The binder covers a largely hydrophobic face of beta strands, along with the neighbouring loops, on a nuclear transport factor 2 family protein from Variovorax. It is an 89-residue minibinder that lays two helices against this surface.

Target sequence: MLPVHVVQRQFEAYNAHDLSAFLETYAENAELYRAPSTEPVASGKAAISELYATKVFAVKSHRAELLSRMVCGTKVVDHERVFGLRERPFEVVAVYHMANGLIERVWIFPEE

Starting binder: QQHINASNRDLFRILVFLLRQFPNIEDPEINAILAELIMRIFYVLLRRFLQNKRNGGGNDKDDKDALEFYFLFKRFKKLIRRRRRRRRR

Modelled complex:
């Protein structure tokens, strides 16, 4: 499966509030980073599941708008505006690294 | 086959966003990913610009894109110089 199709499935699952479908796009050993931290915020699919379940999918109004997307080999770069998680919408750039048809690493570059 | 399917406008938006984040990132691995992405965007924009010139193109929008490319690229080079000075070794 092409990297962009996997990331698109994750994006759609995110907006459909479907945590199970969201997690299916991730590798078991996947890691999530949030800049400027040098430590992963979640290491492994179980940790990613807990993080998203408690911080994102628990919020009924959460949603993301895809502003721009760039595909570079095994990486997909999504520029998004995120709603519902903070008092005001905010922008992020998410960099997804694909391996074996699954998301293996994500780097989140928040607006602030 | 790798394709960048974003419009020039979208690429400039991503580029501006990444350049704004670049000075705040000290981790070598994350910094290398940012630099690679920034350079790849510049490469794509440059290739599109050169293809337009070869096809006999040249209009106000193309000139505006070339100017924006130039100023953003100068900003990136300045940021790289500042990063080298701040690392001290």
């Amino acid at each position: 499966m092409l990297p962009v199709h996997v990331v698109q499935r994750q994006f759609e699952a995110y907006n459909a509030h479907d945590l199970s479908a969201f997690l299916e796009t991730y590798a078991e050993n996947a890691e999530l980073y949030r800049a400027p931290s040098t430590e992963p915020v979640a290491s492994g699919k179980a940790a990613i599941s807990e993080l998203y379940a408690t911080k994102v999918f628990a919020v009924k109004s959460h949603r993301a708008e895809l502003l721009s997307r760039m595909v570079c080999g095994t990486k997909v770069v999504d520029h998004e505006r995120v709603f519902g998680l903070r008092e005001r919408p905010f922008e992020v750039v998410a960099v997804y690294h694909m391996a074996n048809g699954l998301i293996e690493r994500v780097w989140i570059f928040p607006e602030e | 086959q790798q394709h960048i399917n974003a419009s020039n406008r979208d690429l400039f938006r991503i580029l501006v966003f990444l350049l704004r984040q670049f000075p705040n990132i000290e981790d070598p691995e994350i910094n290398a990913i940012l630099a690679e992405l920034i350079m790849r965007i510049f490469y794509v924009l440059l290739r599109r610009f050169l293809q337009n010139k070869r096809n006999g193109g040249g209009n106000d929008k193309d000139d505006k894109d070339a100017l924006e490319f130039y100023f953003l690229f100068k900003r990136f080079k300045k940021l790289i110089r500042r990063r080298r000075r701040r690392r001290r070794r």

All structures and binding effects described here are computed, and none has been measured. Each variant changes residues of the binder and is compared with its parent, the best design up to that point.

What happens with Arg13Glu, Leu34Val and Arg40Lys, where Arg13 grazes target Ser68, Leu34 rests on target Phe109 and Arg40 lies against target Cys72?

Prediction: The variant is predicted to weaken binding and is set aside. The binder cannot be placed reliably, so contacts offer no explanation.

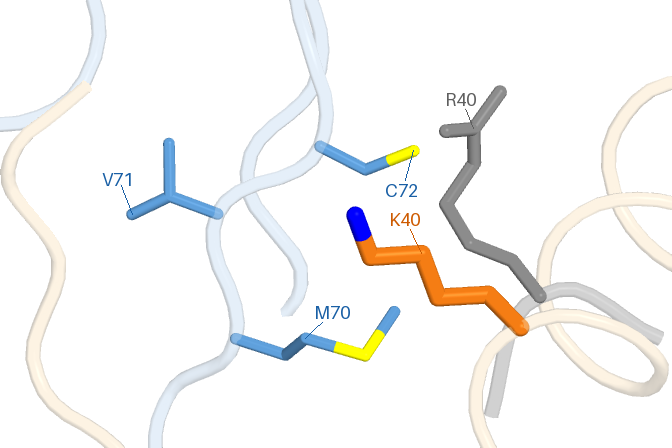
Arg40Lys near target Met70, Val71 and Cys72, with the old side chain gray, the new one orange and target residues blue. Dashes in these pictures mark polar contacts in a single prediction; the discussion ignores those that don't recur across predictions.

How does Ile14Leu fare, given that Ile14 in the first helix touches target Ser68?

Prediction: Predicted affinity rises, and this variant becomes the parent. Leu14 meets target His79, and binder Arg13 gains a salt bridge to target Glu91, although binder Asp10 leaves target Ser68. Leucine branches farther from the backbone, which may suit both the helix and the surface beneath it.

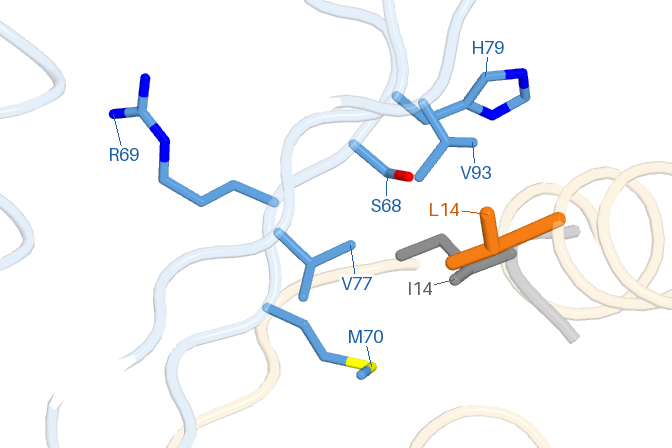
Ile14Leu among target Ser68, Met70, Val77, His79 and Val93.

Binder Phe17 spans target Glu91, Val92, Val93, Phe109 and Glu111, while Asn24 brushes target Pro36 and Arg40 meets target Cys72. What do Phe17Val, Asn24Asp and Arg40Ala do?

Prediction: Together they are predicted to be deleterious and are dropped. No dependable bound arrangement emerges. Losing the broad aromatic ring is a plausible cause, but the other changes may contribute.

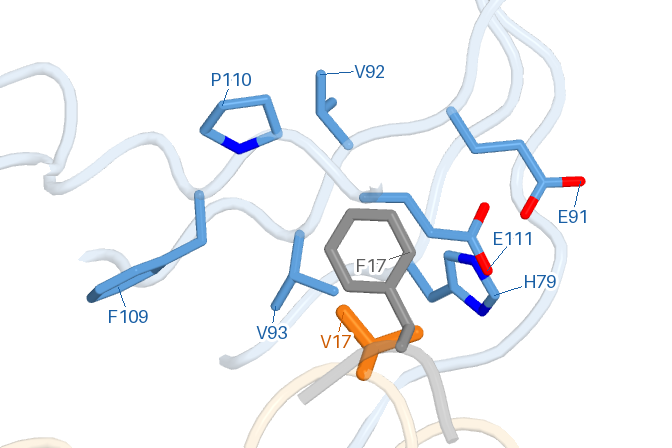
Phe17Val beside target Glu91, Val93, Phe109 and Glu111.

What follows from Glu29Asn, which replaces a second-helix residue that forms a salt bridge with target Arg105?

Prediction: The change is predicted to be neutral, and the parent keeps Glu29. Asn29 has no lasting contact with the target, suggesting that the bridge adds little, perhaps because water competes for both charges.

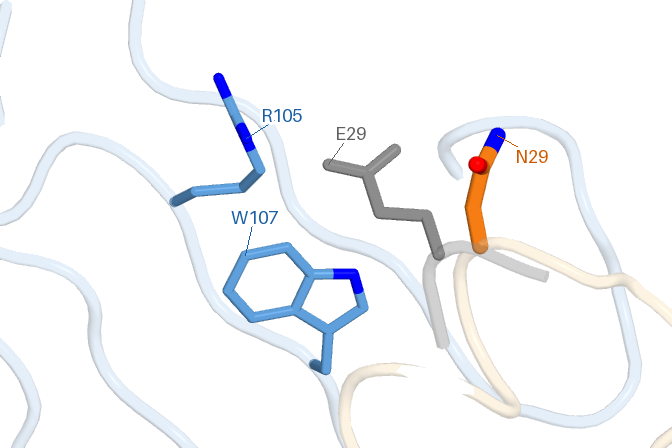
Glu29Asn near target Arg105 and Trp107.

What about Asp27Leu, in the loop between the binder's helices, where Asp27 leans on target Thr38?

Prediction: Predicted affinity falls, so Asp27 stays. Leucine touches the same threonine, and the contacts leave the loss unexplained. A small polar residue may simply fit this loop better.

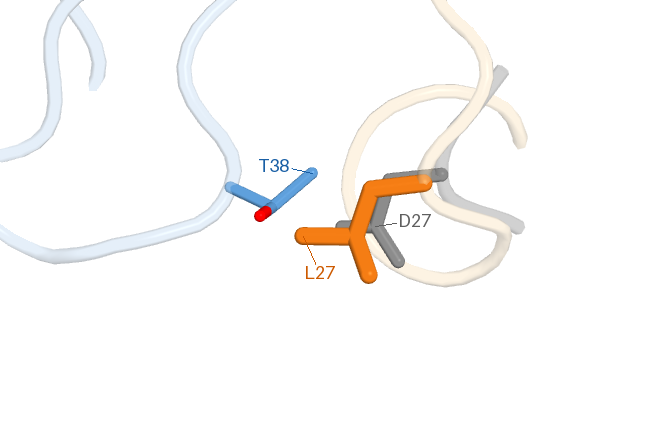
Asp27Leu next to target Thr38.

Leu18 in the binder's first helix sits against target Val93. What is the effect of Leu18Ala?

Prediction: It is predicted to diminish binding greatly and is discarded. The binder no longer has a convincing placement. Alanine's methyl group is probably too short to fill the space over the valine, implying that even a residue with one partner can be an anchor.

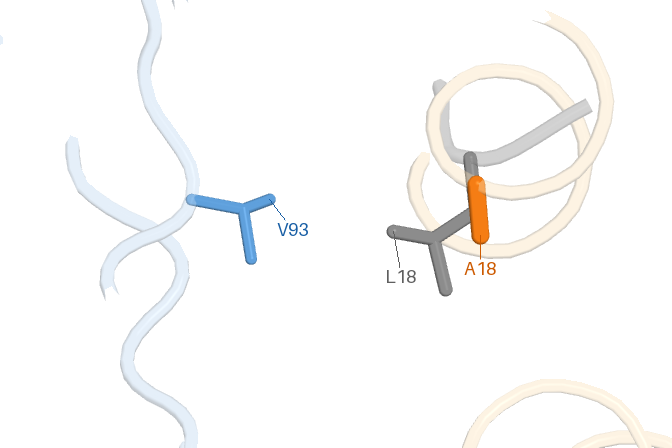
Leu18Ala facing target Val93.

How do Ile4Val, Glu29Lys and Ile33Thr act together, when Ile4 touches target Met70, Glu29 pairs with target Arg105 and Ile33 lies on target Trp107?

Prediction: Predicted affinity decreases sharply, and the parent stands. The modelled complex is too uncertain to yield contacts. Threonine may offer the tryptophan too little nonpolar surface, and lysine may repel the arginine, but neither effect is isolated.

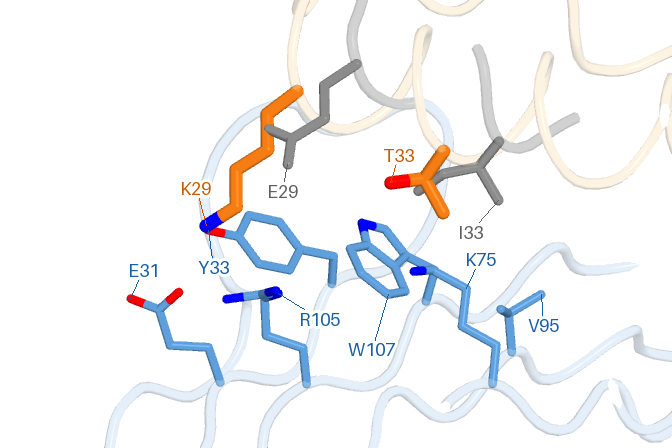
Ile33Thr and Glu29Lys near target Val95, Arg105 and Trp107.

What comes of Leu37Val, where Leu37 in the second helix contacts target Val77?

Prediction: The change is predicted to be beneficial and is carried forward. Val37 still reaches that valine. Elsewhere, binder Asp10 meets target Ser68, Leu14 meets target Val93, and Glu36 forms a salt bridge with target Lys75. The shorter side chain may let both helices settle more snugly.

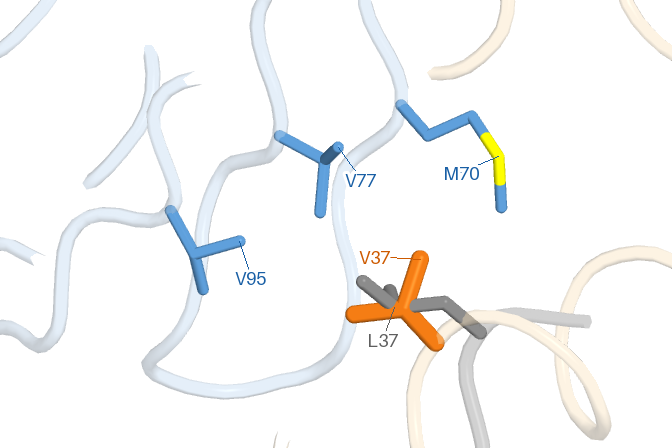
Leu37Val over target Met70, Val77 and Val95.

Binder His3, in the opening loop, shares a backbone hydrogen bond with target Val71, and Phe17 covers the patch around target Val93 and Phe109. What happens with His3Tyr and Phe17Ile?

Prediction: The pair is predicted to weaken binding severely and is rejected. Tyr3 lies against target Val4 and Arg69. Ile17 touches target His79, Val93 and Glu111 but misses Glu91, Val92 and Phe109, suggesting that a branched aliphatic group cannot cover the same ground as a flat ring.

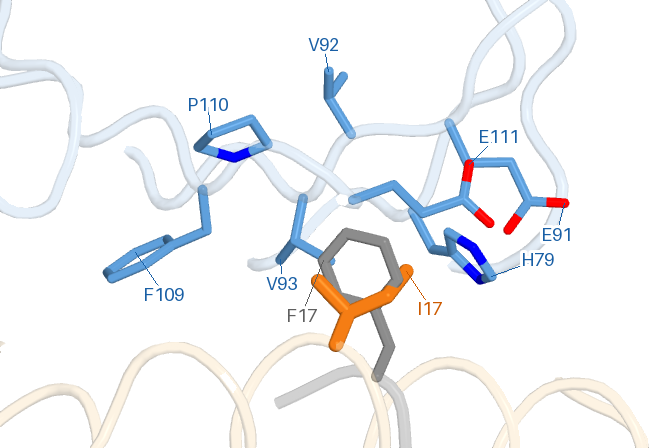
Phe17Ile amid target His79, Glu91, Val93, Phe109 and Glu111.

What is the result of Leu11Phe, Arg13Met and Ile33Thr? In the parent, Leu11 touches target Met70, Arg13 pairs with target Glu91 near the like charge of target Arg81, and Ile33 contacts target Val95 and Trp107.

Prediction: Predicted affinity falls steeply, and none is kept. No trustworthy placement is found. Both variants containing Ile33Thr fare badly, hinting that this position needs a hydrophobic residue, though other changes accompany it each time.

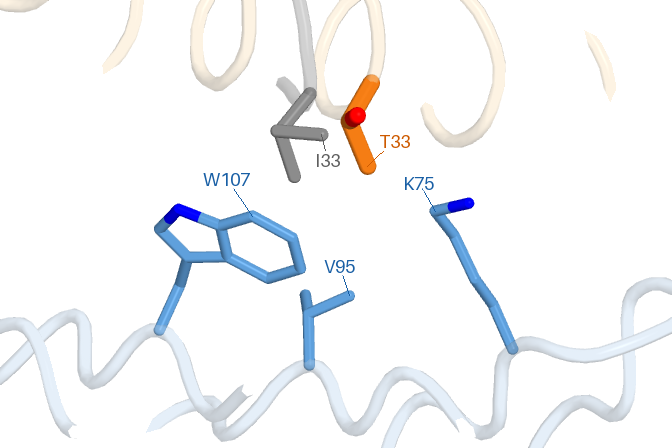
Ile33Thr beside target Lys75, Val95 and Trp107.

What does His3Tyr do alone, at the residue whose backbone bonds to target Val71?

Prediction: It is predicted to be deleterious, so His3 remains. Tyr3 rests on target Val4 and Val71 without the hydrogen bond, which may be a poor exchange. The loss is smaller than with Phe17Ile included, implying that replacing Phe17 carries its own cost.

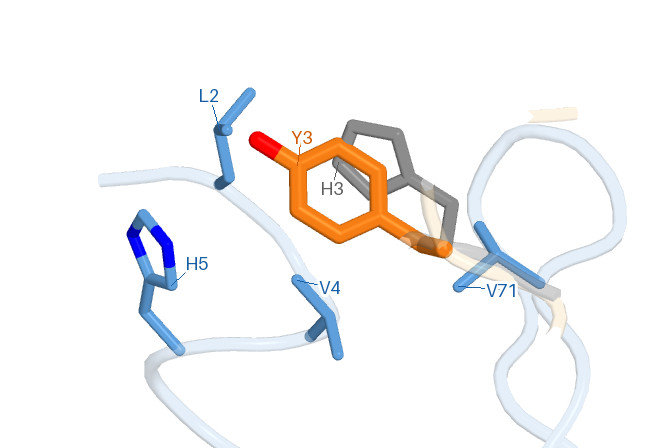
His3Tyr near target Val4 and Val71.

How does the binder respond to Ile25Met, Glu29Asp and Glu36Asp, when loop residue Ile25 contacts target Ala35, Pro36 and Phe109, and the glutamates pair with target Arg105 and Lys75, respectively?

Prediction: Predicted affinity decreases, leaving the parent in place. Met25 keeps the same partners, but neither aspartate holds a salt bridge, probably for lack of reach. Since losing the Glu29 bridge is tolerated in Glu29Asn, position 36 or the methionine's fit may matter more.

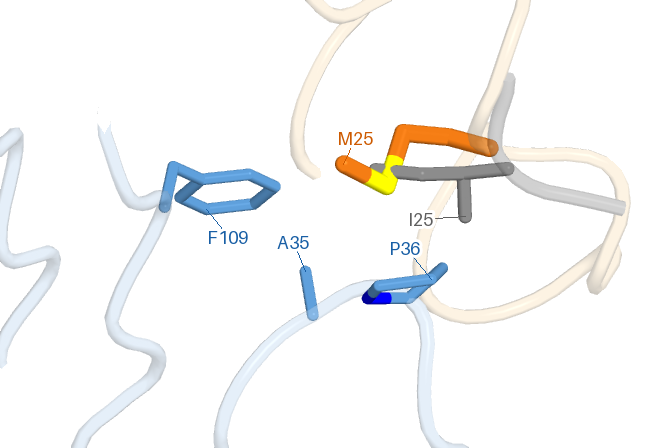
Ile25Met against target Ala35, Pro36 and Phe109.

What about Gln2Asn, Asn5Asp and Gln21His, where Gln2 has no stable partner, Asn5 skims target Arg69 and first-helix Gln21 touches target Phe109?

Prediction: The variant is predicted to strengthen binding and becomes the parent. His21 lies against target Phe109 and Pro110 and hydrogen bonds to the proline's backbone. Asn2 only grazes target Val71 and Gly73, and Asp5 makes no persistent contact. The histidine ring is a plausible contributor, though its share cannot be separated.

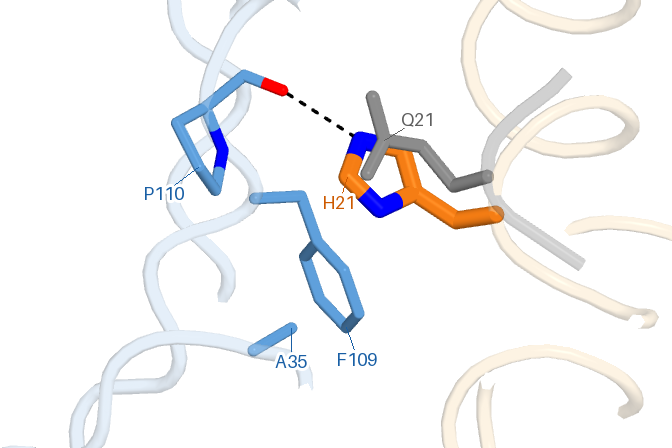
Gln21His by target Ala35, Phe109 and Pro110.

With binder His21 on target Phe109 and Pro110, and Ile25 on target Pro36 and Phe109, what do His21Glu and Ile25Glu bring?

Prediction: They are predicted to be strongly deleterious and are left behind. The bound arrangement becomes uncertain. Pressing two carboxylates against nonpolar rings would probably strip away their water with little in return.

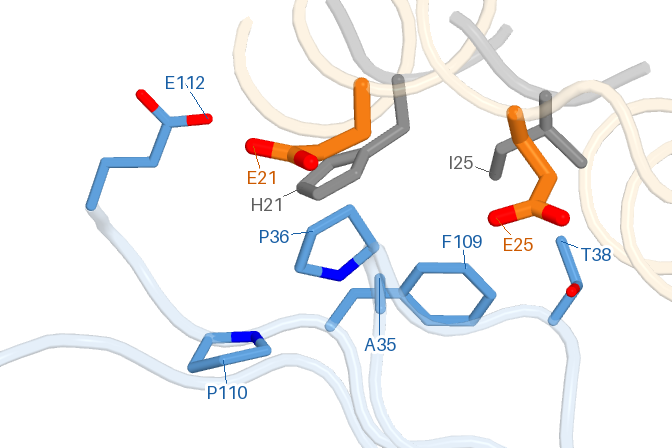
His21Glu and Ile25Glu around target Pro36, Phe109 and Pro110.

Ile4 in the binder's opening loop and Ile41 in its second helix both touch target Met70. How do Ile4Glu and Ile41Ala fare?

Prediction: The pair is predicted to boost binding, and both are adopted. Glu4 merely brushes target Arg69, while Ala41 keeps the methionine contact. Binder Val37 gains target Val95, and Arg40 hydrogen bonds to the backbone of target Val71. Less bulk may let the second helix approach more closely, but neither change is tested alone.

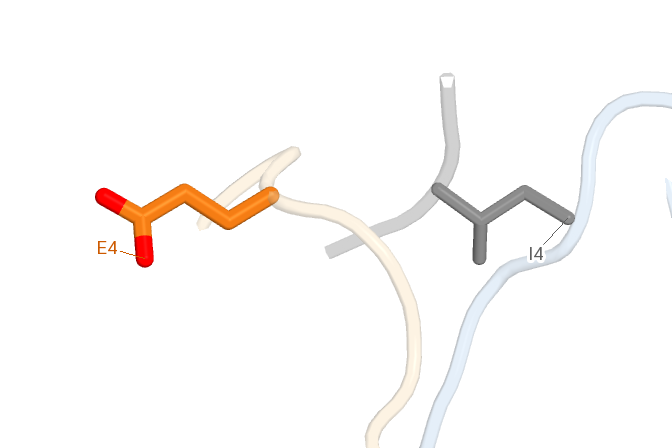
Ile4Glu, with the old binder overlaid on the new pose and no target residue near enough to draw.

What follows from Gln1His and Leu34Gln, given that Gln1 has no regular contact and second-helix Leu34 rests on target Phe109?

Prediction: Predicted affinity falls, and the parent is retained. His1 stays free, and Gln34 still meets the phenylalanine, but binder His21 loses that ring and Glu29 loses its salt bridge. A polar amide is probably a poorer partner than leucine for this aromatic surface.

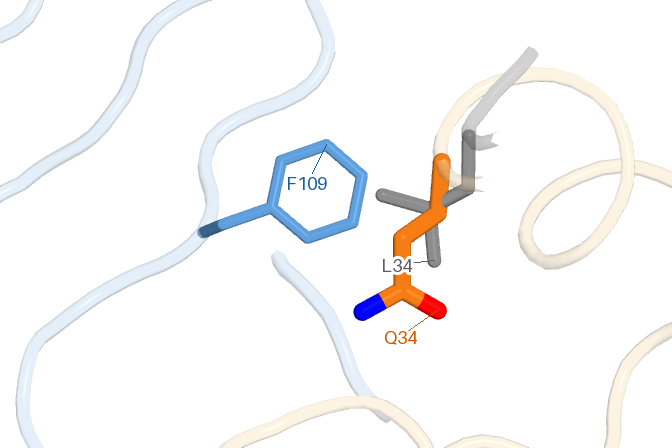
Leu34Gln beside target Phe109.

What is the effect of His3Thr, now that His3 only lightly touches target Val4 and Arg69?

Prediction: Predicted affinity is essentially unchanged, so His3 is kept. Thr3 settles against target Val4, a peripheral contact that apparently brings little net gain.

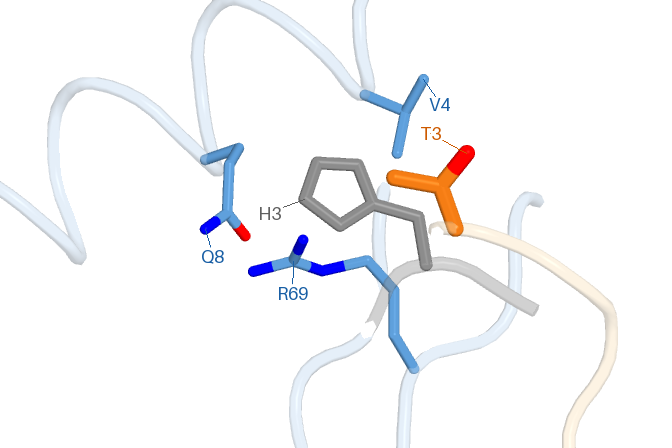
His3Thr near target Val4, Gln8 and Arg69.

What happens with Leu11Tyr, Glu36Tyr and Ala41Tyr? Leu11 grazes target Met70, Ala41 sits on it, and Glu36 contacts target Cys72 while pairing with target Lys75.

Prediction: The variant is predicted to diminish binding greatly and is not adopted. Tyr11 has no stable partner, Tyr36 touches the cysteine without the salt bridge, and Tyr41 stays on the methionine. The binder shifts, and its Leu14 leaves target Met70 and Val77, suggesting that the added bulk pushes the helices out of place.

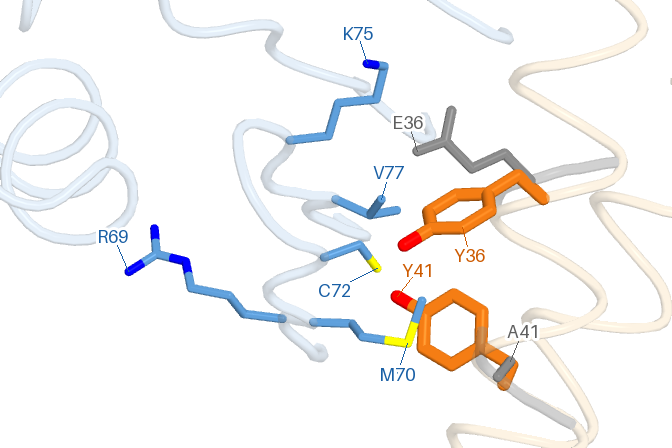
Glu36Tyr and Ala41Tyr near target Met70, Cys72 and Lys75.

The best design overall carries Gln2Asn, Ile4Glu, Asn5Asp, Ile14Leu, Gln21His, Leu37Val and Ile41Ala. Its predicted binding is far stronger than that of the starting design, and its interface is modelled with confidence.

Final binder: QNHEDASNRDLFRLLVFLLRHFPNIEDPEINAILAEVIMRAFYVLLRRFLQNKRNGGGNDKDDKDALEFYFLFKRFKKLIRRRRRRRRR

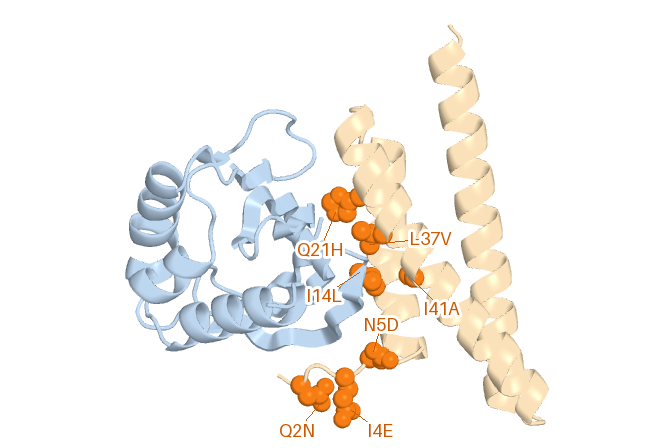
The final complex, with the target pale blue, the binder pale orange and side chains that differ from the start as orange spheres.

The predictions favor a binder that covers this target's strands with closely fitted hydrophobic side chains. On the first helix, that means leucine at 14 over target Met70, Val77 and Val93, an aromatic ring at 17 spanning target Val93 and Phe109, and leucine at 18. Histidine at 21 offers both ring contact and a hydrogen bond to the target backbone. Binder Ile25 and Leu34 against target Phe109, and Ile33 against target Val95 and Trp107, appear best kept nonpolar, though that evidence comes from combined changes.

Farther along the second helix, the predictions favor compact residues, with valine at 37 and possibly alanine at 41, alongside Arg40 on target Cys72 and a glutamate at 36 that reaches target Lys75. Aspartate is preferred to leucine at loop position 27, while the salt bridge from 29 seems dispensable. They argue against shrinking 17 or 18, placing tyrosine at 3, putting acids at both 21 and 25, and crowding target Met70 and Cys72 with large rings.